The target was the exodeoxyribonuclease 7 small subunit from Nocardia farcinica.

Target sequence: MADSDKDELAEIAGFGYERARDELVNVVKMLEQGGMDLDESLALWERGEALANRCEEHLAGARKRVEDALAGSESDES

Starting binder sequence: PSPAEVRAAEAKGREAEAILYEFNRRNPRPTLEEVEAKAAEIIEKYKDEAPQEFIGAGVRNAAVGRYKDRIRAIDTPDGKYAENQ

This is the structural model for those sequences.
Amino acid sequence: MADSDKDELAEIAGFGYERARDELVNVVKMLEQGGMDLDESLALWERGEALANRCEEHLAGARKRVEDALAGSESDES
Amino acid sequence: PSPAEVRAAEAKGREAEAILYEFNRRNPRPTLEEVEAKAAEIIEKYKDEAPQEFIGAGVRNAAVGRYKDRIRAIDTPDGKYAENQ
């Protein structure tokens, strides 16, 4: 159980932005269906957090790469 | 269980929901370690206080709202809400 969850979370680190977003939408649908106990609900919450963080990592990382490139390449490009 | 007991269990579920909602407000992008710790805290807090189904429902409600808001924010970089294309 815990080992499988960590493997799945590690796989999320390799997801592209659209895959992570689509998977997050699926997590929401599963949470809306219900029919799971507290442990399962929390596991889906953890998966949803990982997916949302992955999406935001893509956005924040892209923004930081742009900001770093602008800061670091200003001396070259200007 | 009596109607009063059901209402008390529902209130505990709403309490769990509020705890996650507040956690999310304080931690807009928590690490997975922080999420795991909060999950364990909720399990420990409620394992003996109310039927876990009501607590699970509260958790799911907070998660649904959060991720709908997170998806909306992810899709709207300037705070604009994405509409259907």

All structures and effects on binding described here were predicted by computation, and none was measured in a laboratory.

The first candidate made the mutations R60Y/D75Y in the starting binder, which served as the initial baseline. Binder Arg60, on helix 3, had lain against target Leu31 and Gly34 and hydrogen-bonded to Ser41 and the Met36 backbone, while the loop residue Asp75 formed a salt bridge with target Arg21. Predicted affinity was lower, and the pair was dropped. The new complex could not be modelled reliably, but losing those polar anchors was a plausible cause.

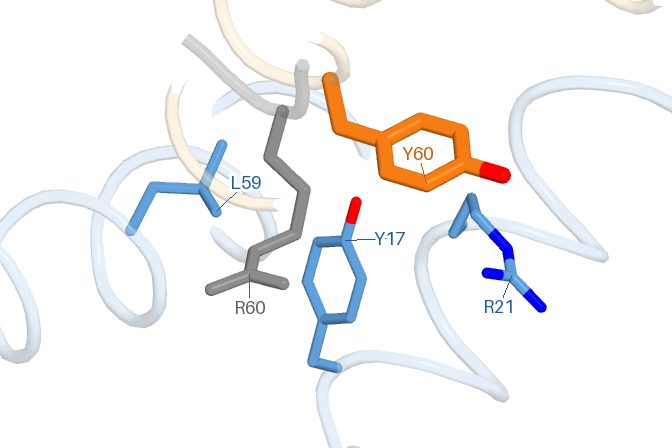
R60Y with target Tyr17, Arg21 and Leu59, the old binder overlaid on the new pose, with the old side chain gray, the new one orange and target residues blue. Here and below, any dashes link polar atoms that lie close in one sampled model; a bond that most other predictions lack is treated as absent in the text.

Next came V59L/Y67W, both on helix 3. Binder Val59 had touched target Ser41 and Leu42, and Tyr67 had sat among target Leu24, Val28, Leu31 and Gly48, hydrogen-bonding to Trp45 and Glu49. The mutations were predicted to weaken binding and were not kept. No trustworthy pose emerged, so crowding by the larger side chains remained a guess.

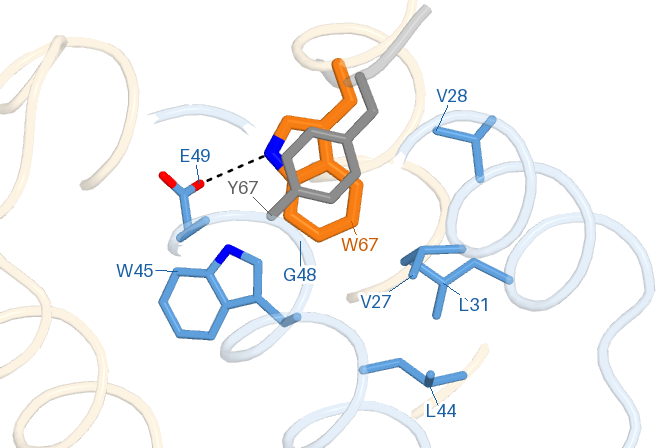
Y67W among target Val28, Leu31, Trp45, Gly48 and Glu49.

E36A/R60H removed a helix 2 glutamate that lay near the like-charged target Glu46, along with the arginine bonded to target Met36 and Ser41. This combination was predicted to destabilize the complex, so the baseline stood. The new contacts were uncertain. Histidine may have been too short to replace arginine's hydrogen bonds, outweighing any relief of repulsion.

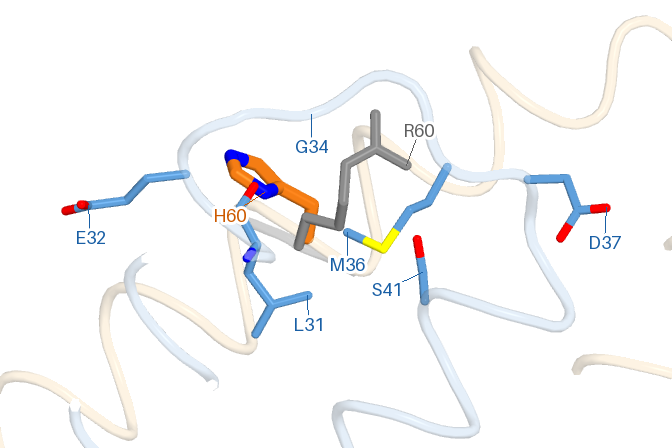
R60H near target Leu31, Gly34, Met36 and Ser41.

In V59N/R70H, the binder exchanged the valine beside target Ser41 and Leu42 and a helix 3 arginine that paired with target Glu49 and Glu56. Predicted affinity was far lower, and the candidate was set aside. Without a dependable structure, the loss could have reflected a polar amide in a greasy contact, broken salt bridges, or both.

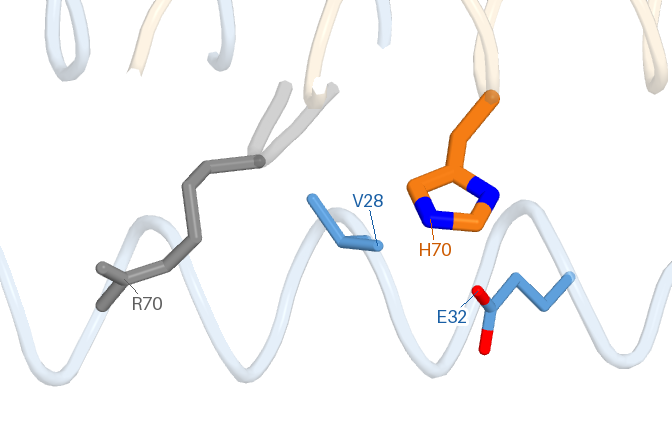
R70H with target Val28 and Glu32, the old binder overlaid on the new pose.

The single mutation Q52R altered a helix 3 glutamine that only grazed target Leu38. It was predicted to strengthen binding slightly and entered the baseline. Binder Arg52 rested against target Leu38 and formed a salt bridge with Asp39, suggesting that its long hydrocarbon stem and positive tip suited these adjacent hydrophobic and acidic residues.

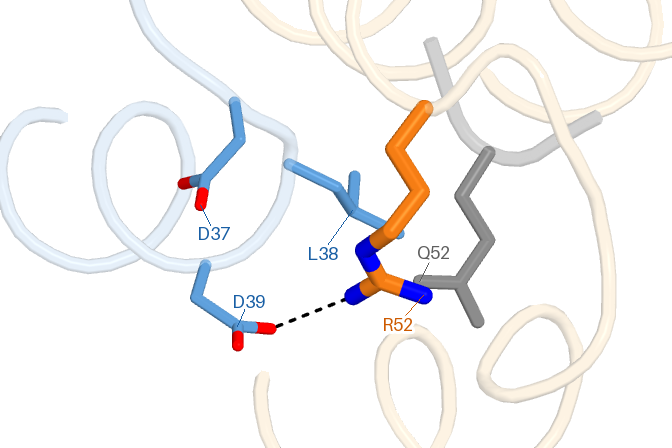
Q52R beside target Asp37, Leu38 and Asp39.

G56E/V64I changed helix 3 where Gly56 had brushed target Leu38 and Ser41, and where Val64 had met target Leu31 and Glu32. Predicted affinity was essentially unchanged, and neither was retained. Binder Glu56 leaned on target Leu38, while Ile64 kept the valine's partners. The binder also shifted, gaining some contacts and losing others, which may have cancelled out.

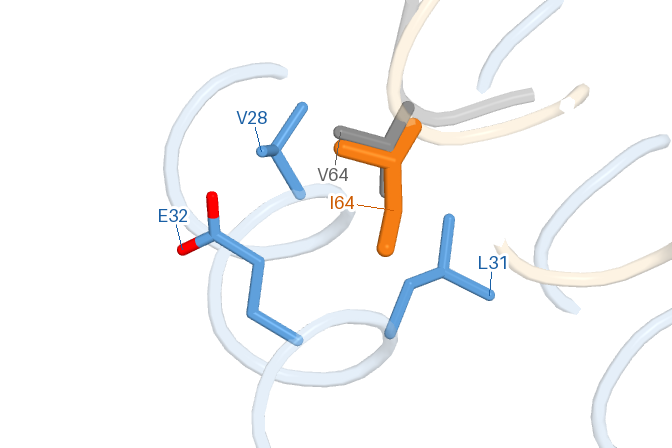
V64I with target Val28, Leu31 and Glu32.

The next candidate carried V35I/R70S. Binder Val35, on helix 2, had contacted target Trp45, Glu46 and Glu49, while Arg70 supplemented its salt bridges by touching target Ala52 and hydrogen-bonding to Asn53. The complex was predicted to be about as stable as before, leaving the baseline in place. Binder Ile35 kept the same neighbors, and Ser70 scarcely reached the target. Unless other gains compensated, the arginine's salt bridges were worth little, which cast suspicion on V59N in the earlier pair.

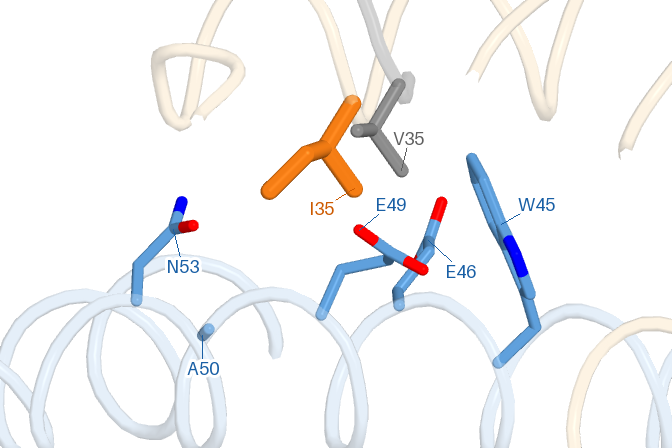
V35I with target Trp45, Glu46 and Glu49.

G56E/E83M replaced the glycine near target Leu38 and Ser41 together with a helix 4 glutamate that had no lasting target contact. Predicted affinity was higher, and both mutations were carried forward. In a shifted pose, binder Met83 settled against target Tyr17, His58, Leu59 and Ala62, whereas Glu56 only skimmed target Leu38. A flexible, nonpolar methionine on this largely hydrophobic patch seemed the likelier contributor, although it was not tested alone.

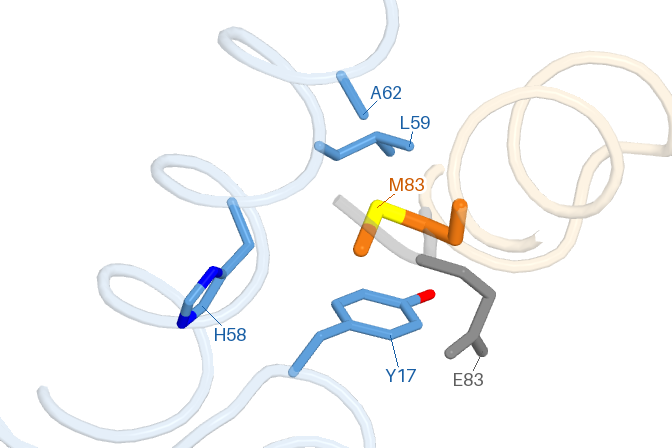
E83M with target Tyr17, His58, Leu59 and Ala62, the old binder overlaid on the new pose.

N24M/A82M followed. Binder Asn24, on helix 1, had touched target Trp45, and Ala82, on helix 4, had rested on target Ala62 and Arg63. The pair was predicted to weaken binding and was discarded. Binder Met24 still met target Trp45, but Met82 kept only target Arg63, and binder Gln85 lost target Val66. The longer residue at 82 may have disturbed the seating of helix 4.

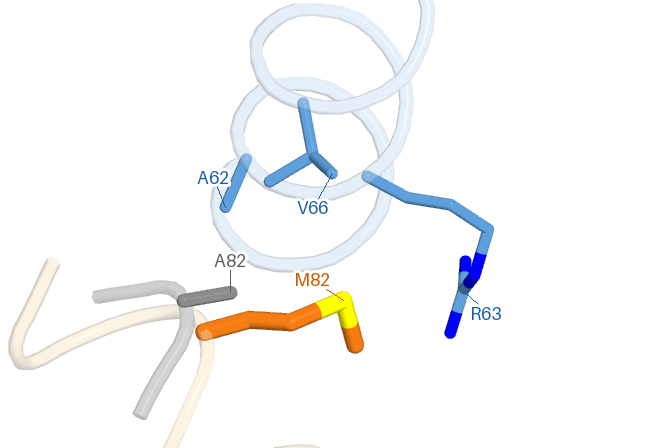
A82M near target Ala62, Arg63 and Val66.

A63L/A82L enlarged the helix 3 alanine facing target Trp45 and the helix 4 alanine facing target Ala62 and Arg63. Lower predicted affinity left the baseline as it was. The leucines kept those partners, with binder Leu63 adding target Ser41 and Leu82 adding target Val66, but binder Gln85 again lost its contact. Extra side-chain contacts were evidently no guarantee of a better fit.

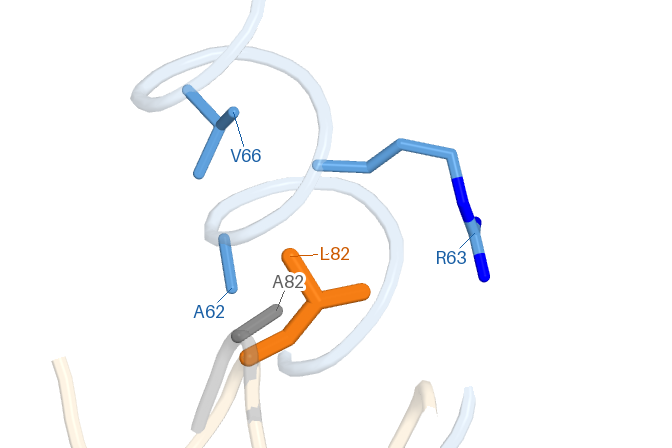
A82L with target Ala62, Arg63 and Val66.

V64I/A82L combined the same mutation beside target Ala62 and Arg63 with replacement of the valine on target Leu31 and Glu32. It too was predicted to destabilize the complex and was rejected. Binder Ile64 gained no partners, and Leu82 reached target Val66 while binder Gln85 let go of it. Since V64I had appeared in a neutral pair, enlarging position 82 looked like the cost on this baseline.

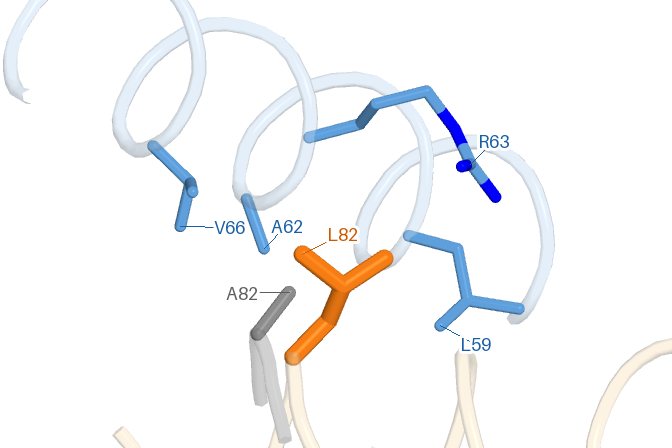
A82L with target Leu59, Ala62, Arg63 and Val66.

I43T changed a helix 2 isoleucine that lay against target Leu38. Binding was predicted to weaken, so the isoleucine stayed. Binder Thr43 hardly reached that leucine, and its shorter, more polar side chain probably covered the hydrophobic surface less well.

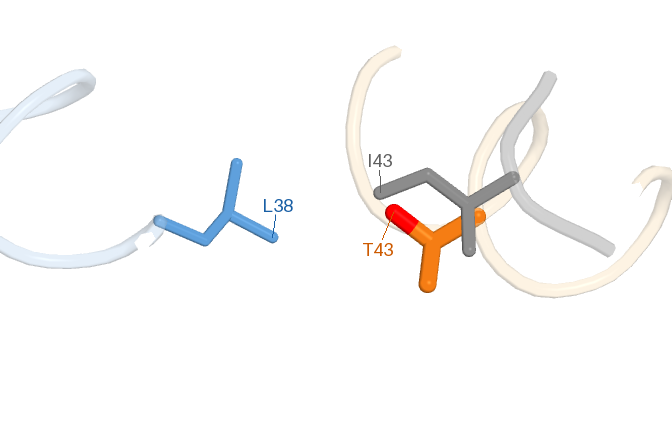
I43T beside target Leu38.

Then came Y67L/A82L. In this baseline, binder Tyr67 had touched target Leu24 and Gly48 and hydrogen-bonded to Trp45 and Glu49, while Ala82 still faced target Ala62 and Arg63. Predicted affinity was far higher, and this candidate became the baseline. Binder Leu67 nestled among target Val28, Trp45, Gly48 and Glu49, and Leu82 kept the alanine's partners. Elsewhere, binder Arg60 gained a hydrogen bond to target Ser41, and Ile74 reached target Ala52. A compact aliphatic side chain probably fitted the hollow above target Gly48 better than an aromatic ring, consistent with the earlier tryptophan candidate.

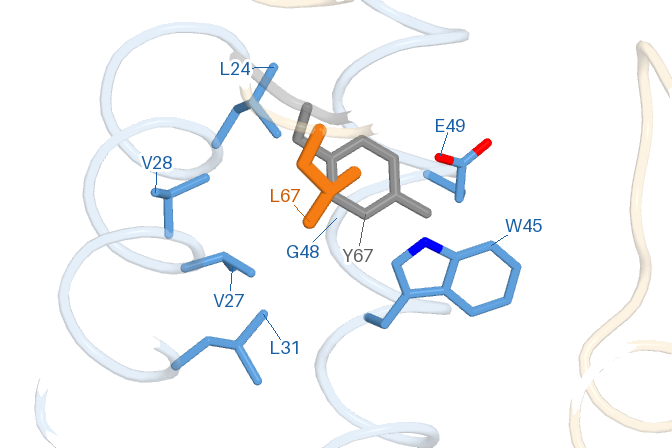
Y67L among target Leu24, Val28, Trp45, Gly48 and Glu49.

L67Y put tyrosine back in place of the leucine contacting target Val28, Trp45, Gly48 and Glu49. The reversal was predicted to weaken binding greatly, and leucine was retained. Binder Tyr67 recovered hydrogen bonds to target Glu49 and the Trp45 backbone but lost Val28. Because binder Leu82 was present in both designs, this comparison isolated position 67, where nonpolar fit apparently mattered more than hydrogen bonding.

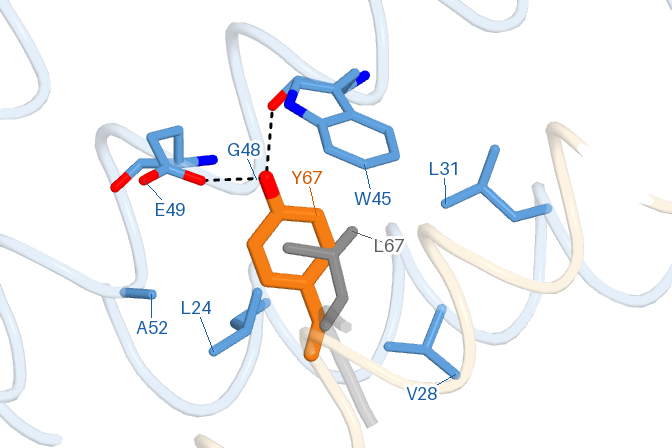
L67Y among target Leu24, Val28, Trp45, Glu49 and Ala52.

E53R reversed the charge of a helix 3 residue with no persistent target partner. Predicted affinity barely moved, and the mutation was not adopted. Binder Arg53 found no partner either. Unlike its neighbor Arg52 when first introduced, it presumably had no target acid within reach.

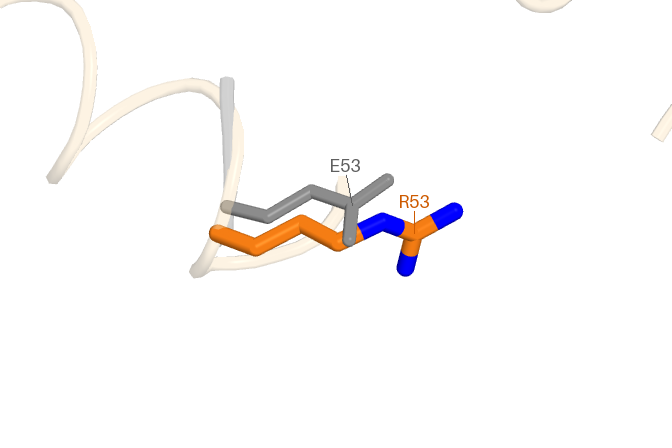
E53R, with no target residue close enough to be drawn.

I19R/M83E altered a helix 1 isoleucine that made no regular target contact and the methionine on target Tyr17, His58 and Leu59. The pair was predicted to leave binding about the same, and the baseline was kept. Neither new residue engaged the target steadily, though binder Leu20 and Phe23 now met target Trp45. Those gains may have offset the loss, or methionine may have mattered less once binder Leu67 was present; the contacts did not settle it.

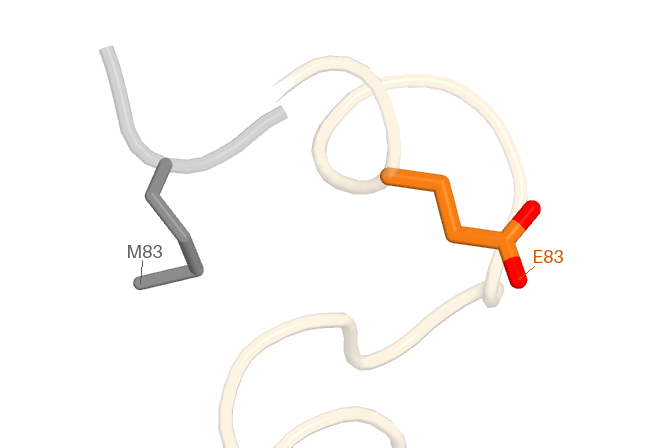
M83E, the old binder overlaid on the new pose, with no target residue close enough to be drawn.

P30V replaced a binder loop proline that leaned on target Trp45. No clear change in stability was predicted, and proline remained. Binder Val30 made the same contact, suggesting that either small nonpolar residue could serve.

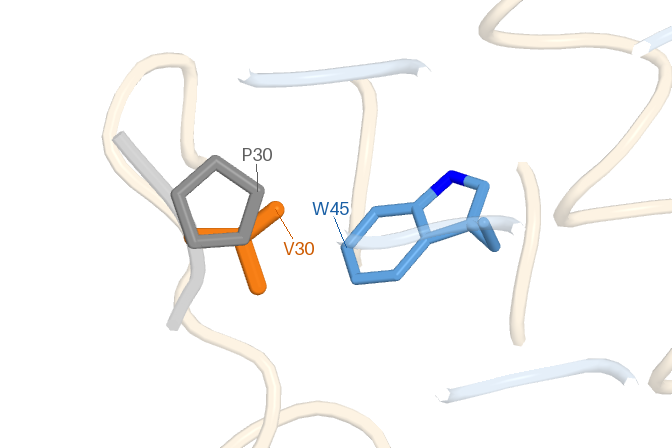
P30V beside target Trp45.

The best design overall carried Q52R/G56E/Y67L/A82L/E83M. Its interface was modelled with confidence, and its predicted affinity was far higher than that of the starting binder.

Final binder sequence: PSPAEVRAAEAKGREAEAILYEFNRRNPRPTLEEVEAKAAEIIEKYKDEAPREFIEAGVRNAAVGRLKDRIRAIDTPDGKYLMNQ

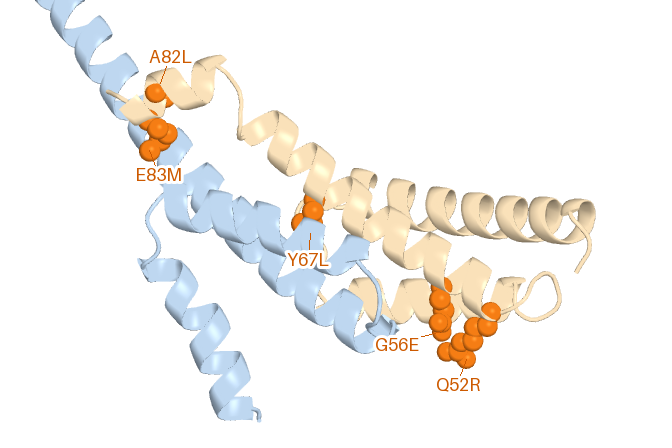
The whole final complex, with the target pale blue, the binder pale orange and side chains that differ from the start as orange spheres.

Taken together, the predictions favored a binder that laid a nonpolar face of helix 3 along the target's helices. The clearest preference was for leucine over tyrosine at binder position 67, against target Val28, Trp45 and Gly48. Around it, binder Val59, Ala63, Val64, Ile71 and Ile74 formed an aliphatic strip running from target Leu38 to Tyr17 and Leu59. From helix 2, binder Leu32 and Val35 covered target Leu42, and position 43 did better with isoleucine than threonine.

At the margins, the predictions favored keeping binder Arg60 by target Met36 and Ser41, although it was only ever replaced in paired mutations. Binder Arg52 offered a slight gain, but its salt bridge was absent from the final model. Binder Met83 suited the patch around target Tyr17 without appearing essential, and Leu82 was carried along with no demonstrated benefit. The choices to avoid were a bulky aromatic at 67 and, less certainly, a polar residue at 59 or added bulk at 63 and 82, while a new charge with no target partner brought no predicted gain.